Side-chain swaps in a minibinder against the hydrolase MhqD

The starting design is a 64-residue minibinder modelled against the hydrolase MhqD. Its first strand pairs with the target's N-terminal strand, while its helix lies across that strand and a neighbouring target helix. All structures and binding outcomes here are computational estimates, and none has been measured.

Target sequence: MNYFYQKNNNDTLIVLFHGTGGNEYQLLQLMGDVYHNADILSFEGNFGEGISRRFFPPLVNGQLERERYNEAVQSFMSIWDTLKLQYRHIVLIGYSNGANFIIGLLEQGIKVDEAILMHPSNLGYDISNASSAIRIILTAGANDYIAPAGQVKQLEQQFATKFKDVKFILLDGGHELDEQEAITIKSYVN

Starting design: MLEEVQEVQKFDDRDGESIVYRVFVTEDGEFVIVRTSDDDETDGEDDMPEWLVDYLFKQARRLA

In silico complex, binder last:
Amino acid sequence: MNYFYQKNNNDTLIVLFHGTGGNEYQLLQLMGDVYHNADILSFEGNFGEGISRRFFPPLVNGQLERERYNEAVQSFMSIWDTLKLQYRHIVLIGYSNGANFIIGLLEQGIKVDEAILMHPSNLGYDISNASSAIRIILTAGANDYIAPAGQVKQLEQQFATKFKDVKFILLDGGHELDEQEAITIKSYVN
Amino acid sequence: MLEEVQEVQKFDDRDGESIVYRVFVTEDGEFVIVRTSDDDETDGEDDMPEWLVDYLFKQARRLA
Repeated sequence: MNYFYQKNNNDTLIVLFHGTGGNEYQLLQLMGDVYHNADILSFEGNFGEGISRRFFPPLVNGQLERERYNEAVQSFMSIWDTLKLQYRHIVLIGYSNGANFIIGLLEQGIKVDEAILMHPSNLGYDISNASSAIRIILTAGANDYIAPAGQVKQLEQQFATKFKDVKFILLDGGHELDEQEAITIKSYVN
Repeated sequence: MLEEVQEVQKFDDRDGESIVYRVFVTEDGEFVIVRTSDDDETDGEDDMPEWLVDYLFKQARRLA
């Protein structure tokens, strides 16, 4: 899996997972401004190319192909373990497809400090093996017809039964990321 | 004299190799990007779109 790694000699690492059709640079400007002193590790999805690029195979009839999804997540967990990252604070940040991929990492018990899930879908998750100490931030767009806010609210309710600290942020707008979302997230994490 | 303020790595899984870039500040306060190899240094800005160069310099100014 290709990645972009920016080392700024910081004890905090942010790890970025782009949306469908994105790349390792998509979130760099917005999240780099939110965490401008942090080290940044940004992955490029290895399923599809160009406008179809993502971290796991597409849904079939609106449903997650669980076996192929789990295989993609487990493959990433192996890469993650090989990197031997040593930071005092690690934040996973994902948008859309990347947010949905991070939830798979949570299912597999990834050890990180925070997960920021921007515009995720509820694809039917089992978080029983997740680390309850992880701080969760979920964002949704009020007019998002791709990742409806009601699904993100359902995720918040499920996650509140597992994680000690879950925050839901409802924003004006649709599915697209903008500077206002980054500014709002910055106010919660600083 | 050059002072290194930032290191960037671009990993390509197909080759299993990384390209390493270092961002320096000069005595005049200018920023430069150097691509390093085993025995050679080249202009790293040639490998990058202008917006990425601008992003890296913006970050380097905050760190310097």

Binder Glu7, Gln9 and Phe11 form backbone hydrogen bonds with target Lys7, Tyr5 and Tyr3, respectively. From the binder's helix, Trp51, Leu52 and Tyr55 cover a patch that includes target Phe4, Tyr25 and Leu28. Every swap is made on the binder and compared with the working design, meaning the best one so far.

Leu63→Glu ranks worse than the starting design. The leucine, near the end of the binder's helix, rests against target Asn8. With glutamate there is no reliable model of the complex, so new contacts cannot be read. Trading a nonpolar contact for a charge that prefers water is a plausible cost. Leucine stays.

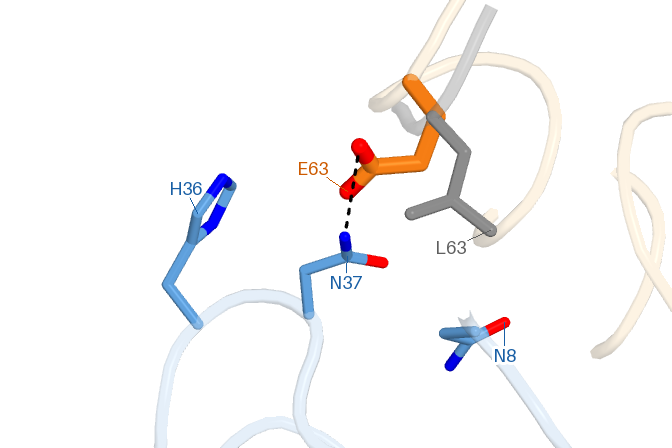
Leu63→Glu near target Asn8, His36 and Asn37, with the old side chain in gray, the new one in orange and target residues in blue. Dashes in these pictures mark polar contacts in a single prediction; some don't hold up in repeat predictions, and the text doesn't count them.

Phe24→Tyr leaves computed binding about the same. This position is on the binder's second strand, and neither ring touches the target consistently, so the added hydroxyl has no target partner. Elsewhere, binder Lys58 loses its salt bridge to target Asp33, with no evident net cost. The swap is not kept.

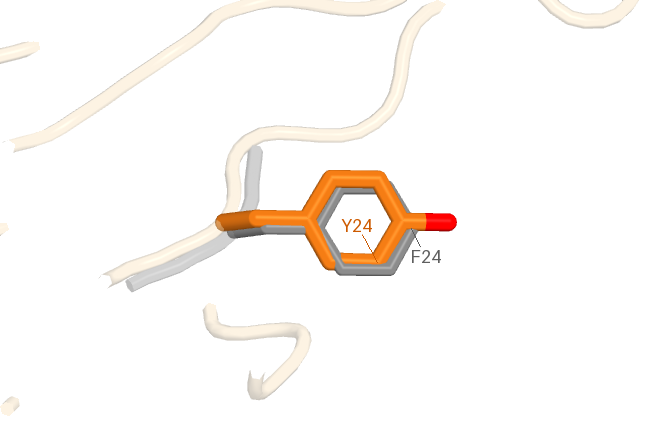
Phe24→Tyr, with no target residue close enough to be drawn.

Asp13→Tyr is predicted to be harmful. In the loop after the binder's first strand, aspartate touches target Met1 and hydrogen-bonds to its backbone. Tyrosine lies against Met1 and Asn2 and keeps the binder's backbone bond to Asn2, but loses the bond to Met1. Extra packing apparently does not replace that polar contact, so aspartate remains.

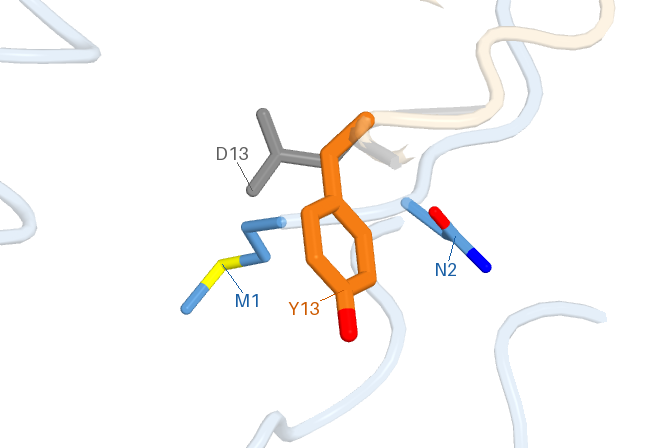
Asp13→Tyr beside target Met1 and Asn2.

With Leu52→Phe, predicted affinity is far lower. Leucine reaches from the binder's helix to target Phe4 and Tyr25, whereas the phenylalanine variant has no dependable docked arrangement. A ring may look suited to aromatic neighbours, but it is probably too bulky for this space. Leucine is retained.

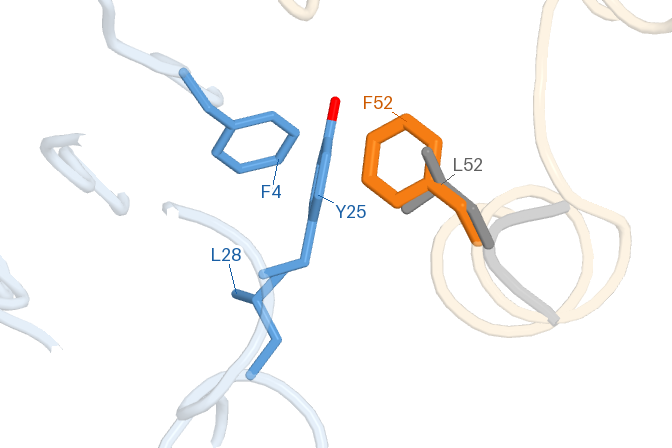
Leu52→Phe among target Phe4, Tyr25 and Leu28.

Leu56→Ile ranks worse. This helix leucine only grazes target Phe4 and Gln6, and isoleucine makes no lasting contact. Binder Val8 also comes away from target Gln6, and the Lys58 salt bridge disappears. Isoleucine branches close to the backbone and suits helices less well, so it may disturb how helix and strand sit together. The working design is unchanged.

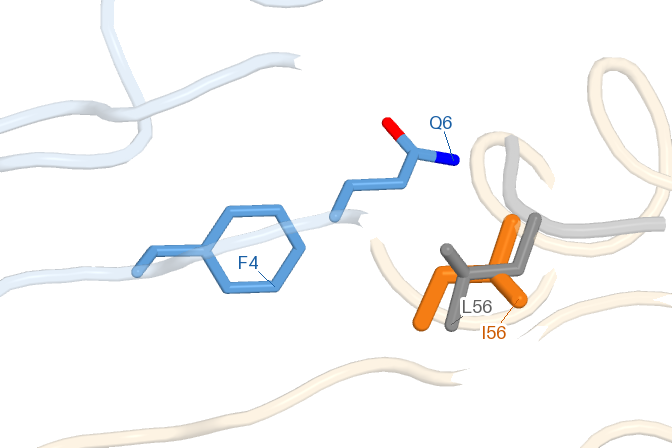
Leu56→Ile near target Phe4 and Gln6.

Computed binding goes down with Gln9→Met. Both residues hold the strand's backbone pairing with target Tyr5, and methionine adds packing against Tyr3 and Tyr5. However, binder Glu7 stops packing against target Lys7, and binder Gln6 moves its hydrogen bond from target Asn8 to target Gln6. These shifts may offset the gain, though the contacts give no clear cause. The swap is dropped.

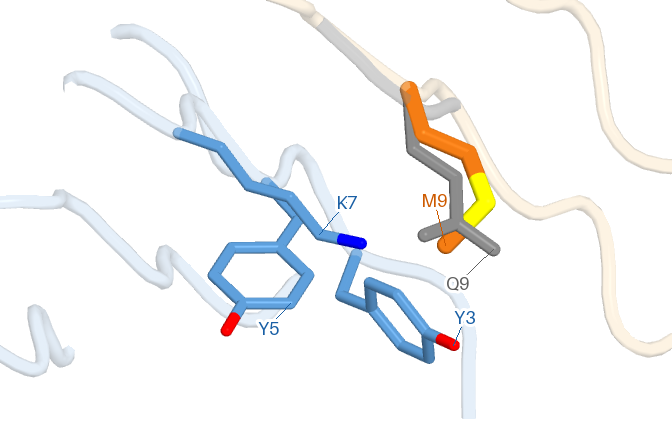
Gln9→Met alongside target Tyr3, Tyr5 and Lys7.

Arg62→Ser is predicted to be harmless, though no improvement. Arginine, late in the binder's helix, forms a salt bridge with target Asp33 and leans on His36. Serine instead hydrogen-bonds to target Asn37, and the Lys58 bridge to Asp33 goes too. These charge pairs seem dispensable, perhaps because water competes well for them. Arginine stays in the working design.

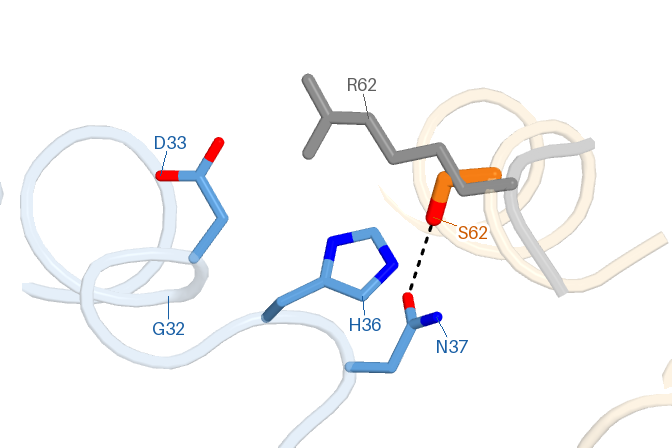
Arg62→Ser near target Gly32, Asp33, His36 and Asn37.

Gln9→Ile is expected to enhance affinity. Isoleucine preserves glutamine's backbone pairing with target Tyr5 and adds side-chain packing against that residue. Methionine also offered nonpolar contact, so the difference is probably shape: a β-branched residue favors a strand and is less flexible. Ile9 joins the working design.

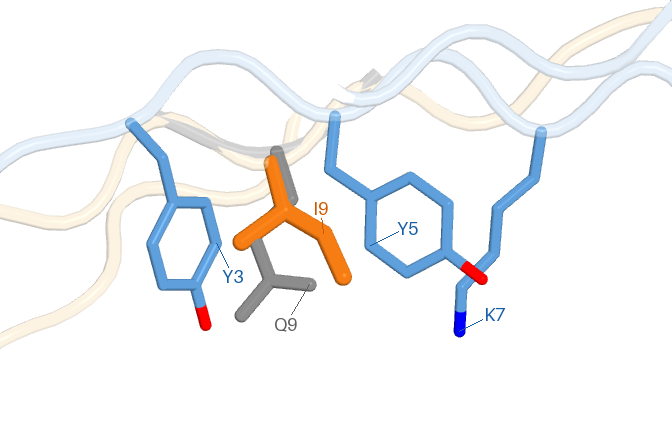
Gln9→Ile alongside target Tyr3, Tyr5 and Lys7.

Predicted affinity is lower with Leu63→Phe. In the current working design, this helix leucine touches target Asn8 and Asn37, and phenylalanine touches the same pair. The contacts do not explain the drop, but the larger ring finds no new partner. Leucine stays.

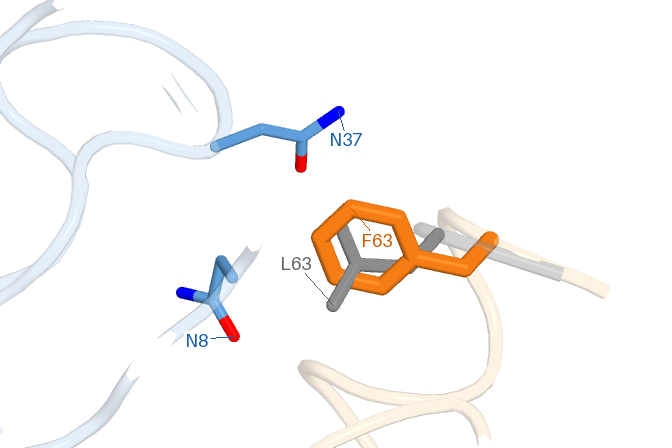
Leu63→Phe beside target Asn8 and Asn37.

Glu7→Tyr ranks far worse. The glutamate on the binder's first strand pairs with target Lys7 through the backbone and lies along its side chain, where a negative charge suits the lysine. The tyrosine variant cannot be placed on the target with confidence. Lost charge complementarity or added bulk could be responsible, and glutamate is kept.

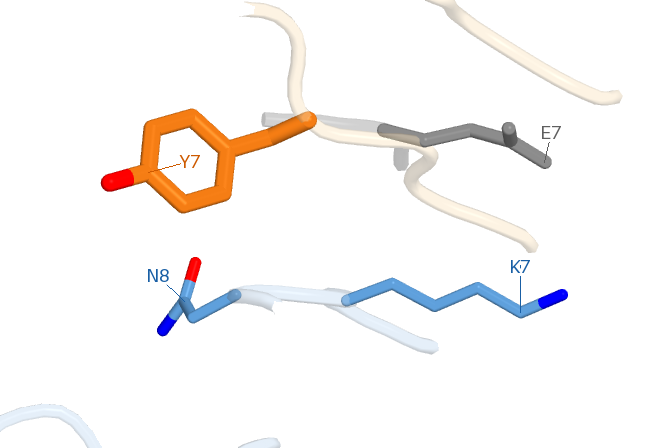
Glu7→Tyr near target Lys7 and Asn8, with the variant laid onto the earlier design's pose.

Computed binding goes up with Gln59→Arg. From the binder's helix, glutamine only brushes target Gln6 and Asp33. Arginine hydrogen-bonds to target Asn8 and the backbones of Gly32 and Ala38, and packs against Ile40. Its length and multiple donor groups seem well matched to these loop oxygens. Meanwhile, binder Gln6 shifts its hydrogen bond from target Asn8 to target Gln6. Arg59 is carried forward.

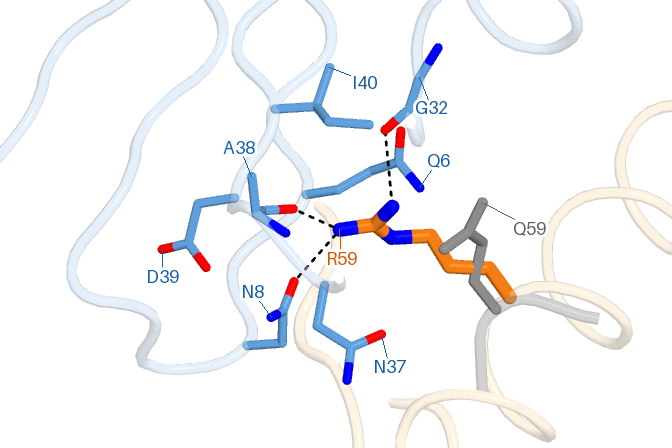
Gln59→Arg among target Gln6, Asn8, Gly32, Ala38 and Ile40.

Gln6→Met, on the binder's first strand, ranks better. The glutamine's hydrogen bond to target Gln6 gives way to methionine packing against target Asn8. Binder Arg59 now both hydrogen-bonds to and packs against target Gln6, so the gain may come partly from freeing a polar partner for the arginine. Met6 enters the working design.

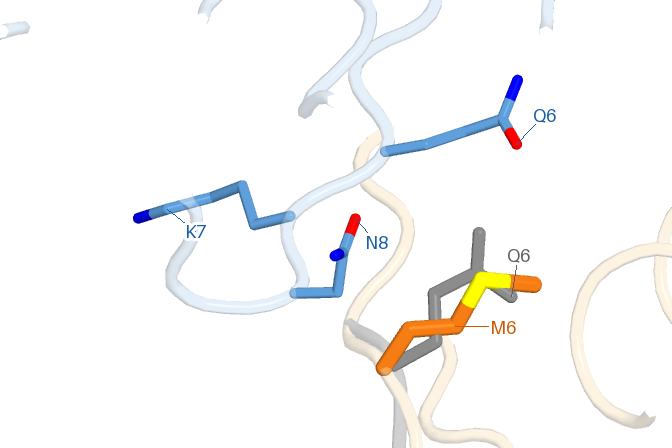
Binder Gln6→Met next to target Gln6, Lys7 and Asn8.

Arg59→Ile is expected to reduce affinity. The helix arginine bonds to target Gln6, Asn8 and the Ala38 backbone while resting on Ile40. Isoleucine is short, has no side-chain donors and only skims Gln6 and Asn8. Binder Glu7 also loses its salt bridge to target Lys7. As with glutamine, insufficient reach looks like part of the problem, and arginine remains.

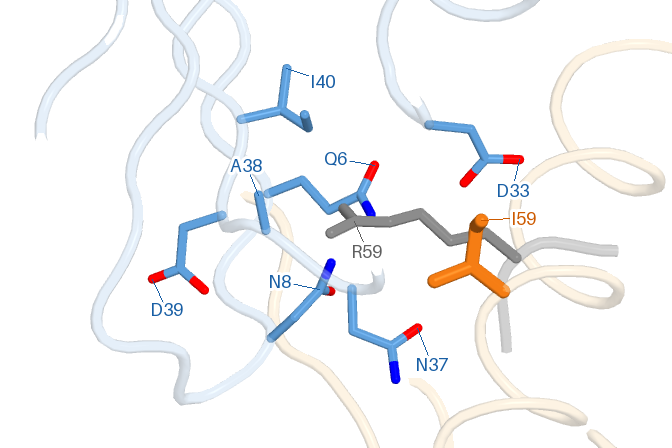
Arg59→Ile among target Gln6, Asn8, Ala38 and Ile40.

Leu52→Tyr is predicted to be very harmful. Tyrosine keeps leucine's contact with target Tyr25, reaches Leu28 and hydrogen-bonds to target Gln6, but gives up Phe4. Its helix neighbours suffer too: Tyr55 stops packing on target Gln6, and Arg59 loses contact with that residue. Together with the phenylalanine result, this suggests that a ring here crowds the interface. Leucine stays.

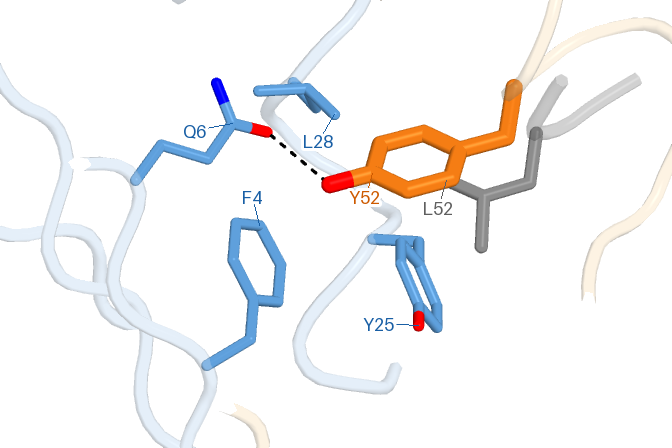
Leu52→Tyr among target Phe4, Gln6, Tyr25 and Leu28.

Tyr55→Phe ranks about level with the working design. Removing the hydroxyl from this helix residue ends its hydrogen bond to target Gln6. The ring leaves that residue, still covers target Leu28 and Gln29, and picks up Ile40, while several nearby contacts rearrange. The new packing may compensate for the lost bond. Tyrosine is retained.

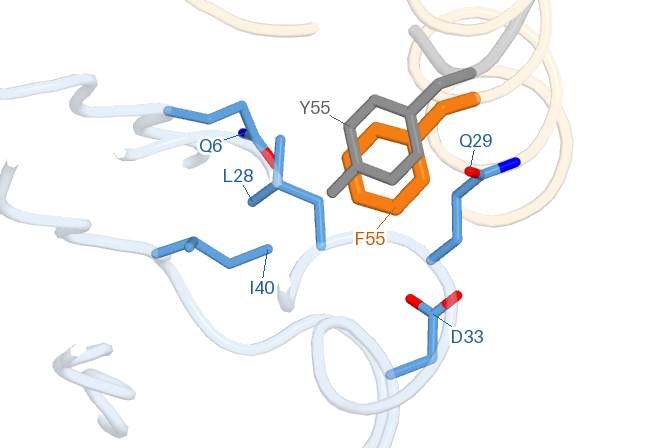
Tyr55→Phe near target Gln6, Leu28, Gln29 and Ile40.

Computed binding hardly moves with Phe11→Tyr. Either residue on the binder's first strand pairs with the backbone of target Tyr3 and packs against it. The hydroxyl adds no contact, which fits the neutral result, and phenylalanine stays.

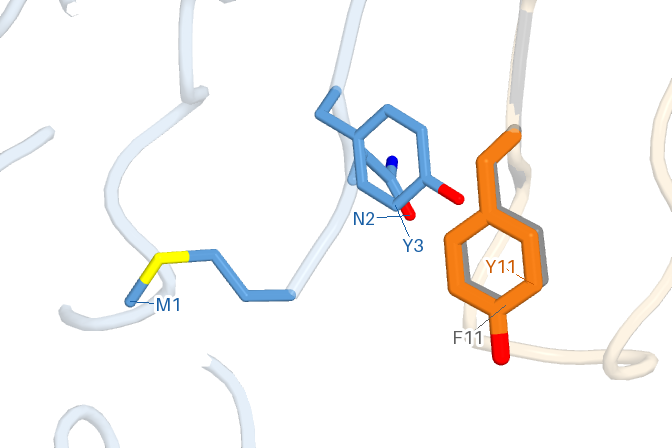
Phe11→Tyr beside target Met1, Asn2 and Tyr3.

The best design overall carries Gln6→Met, Gln9→Ile and Gln59→Arg. It ranks far better than the start in predicted binding, and its interface is modelled with confidence.

Final design: MLEEVMEVIKFDDRDGESIVYRVFVTEDGEFVIVRTSDDDETDGEDDMPEWLVDYLFKRARRLA

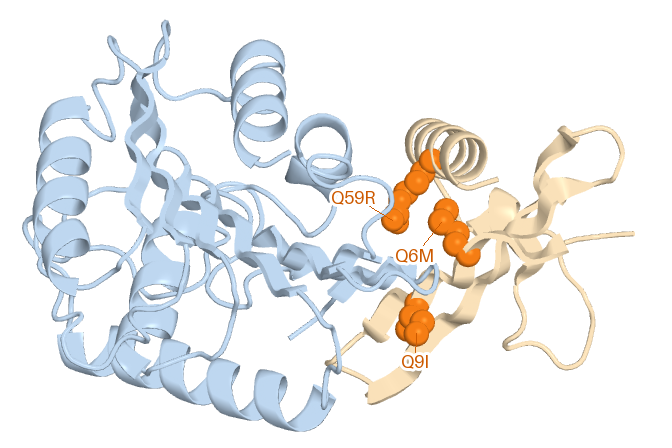
The whole final complex, with the target in pale blue, the binder in pale orange and side chains that differ from the start as orange spheres.

Against MhqD, the predictions favor a binder strand paired with target Tyr3, Tyr5 and Lys7. That strand does best with methionine at binder position 6, glutamate at 7 and β-branched isoleucine at 9, with either phenylalanine or tyrosine at 11. Aspartate at 13 is preferred for bonding to the target's N-terminal backbone.

On the binder's helix, they favor leucine at 52 against target Phe4 and Tyr25, an aromatic ring at 55 over target Leu28 and Gln29, and leucines at 56 and 63. Position 59 wants arginine's reach and hydrogen-bond donors for target Gln6, Asn8 and the Ala38 backbone. The salt bridges to target Asp33 appear optional.

The swaps predicted to be most costly are rings at binder position 52 and tyrosine at 7. The predictions also advise against methionine at 9, tyrosine at 13, isoleucine at 56 or 59, and glutamate or phenylalanine at 63. They favor side chains that fit the available space and leave their neighbours' key contacts intact.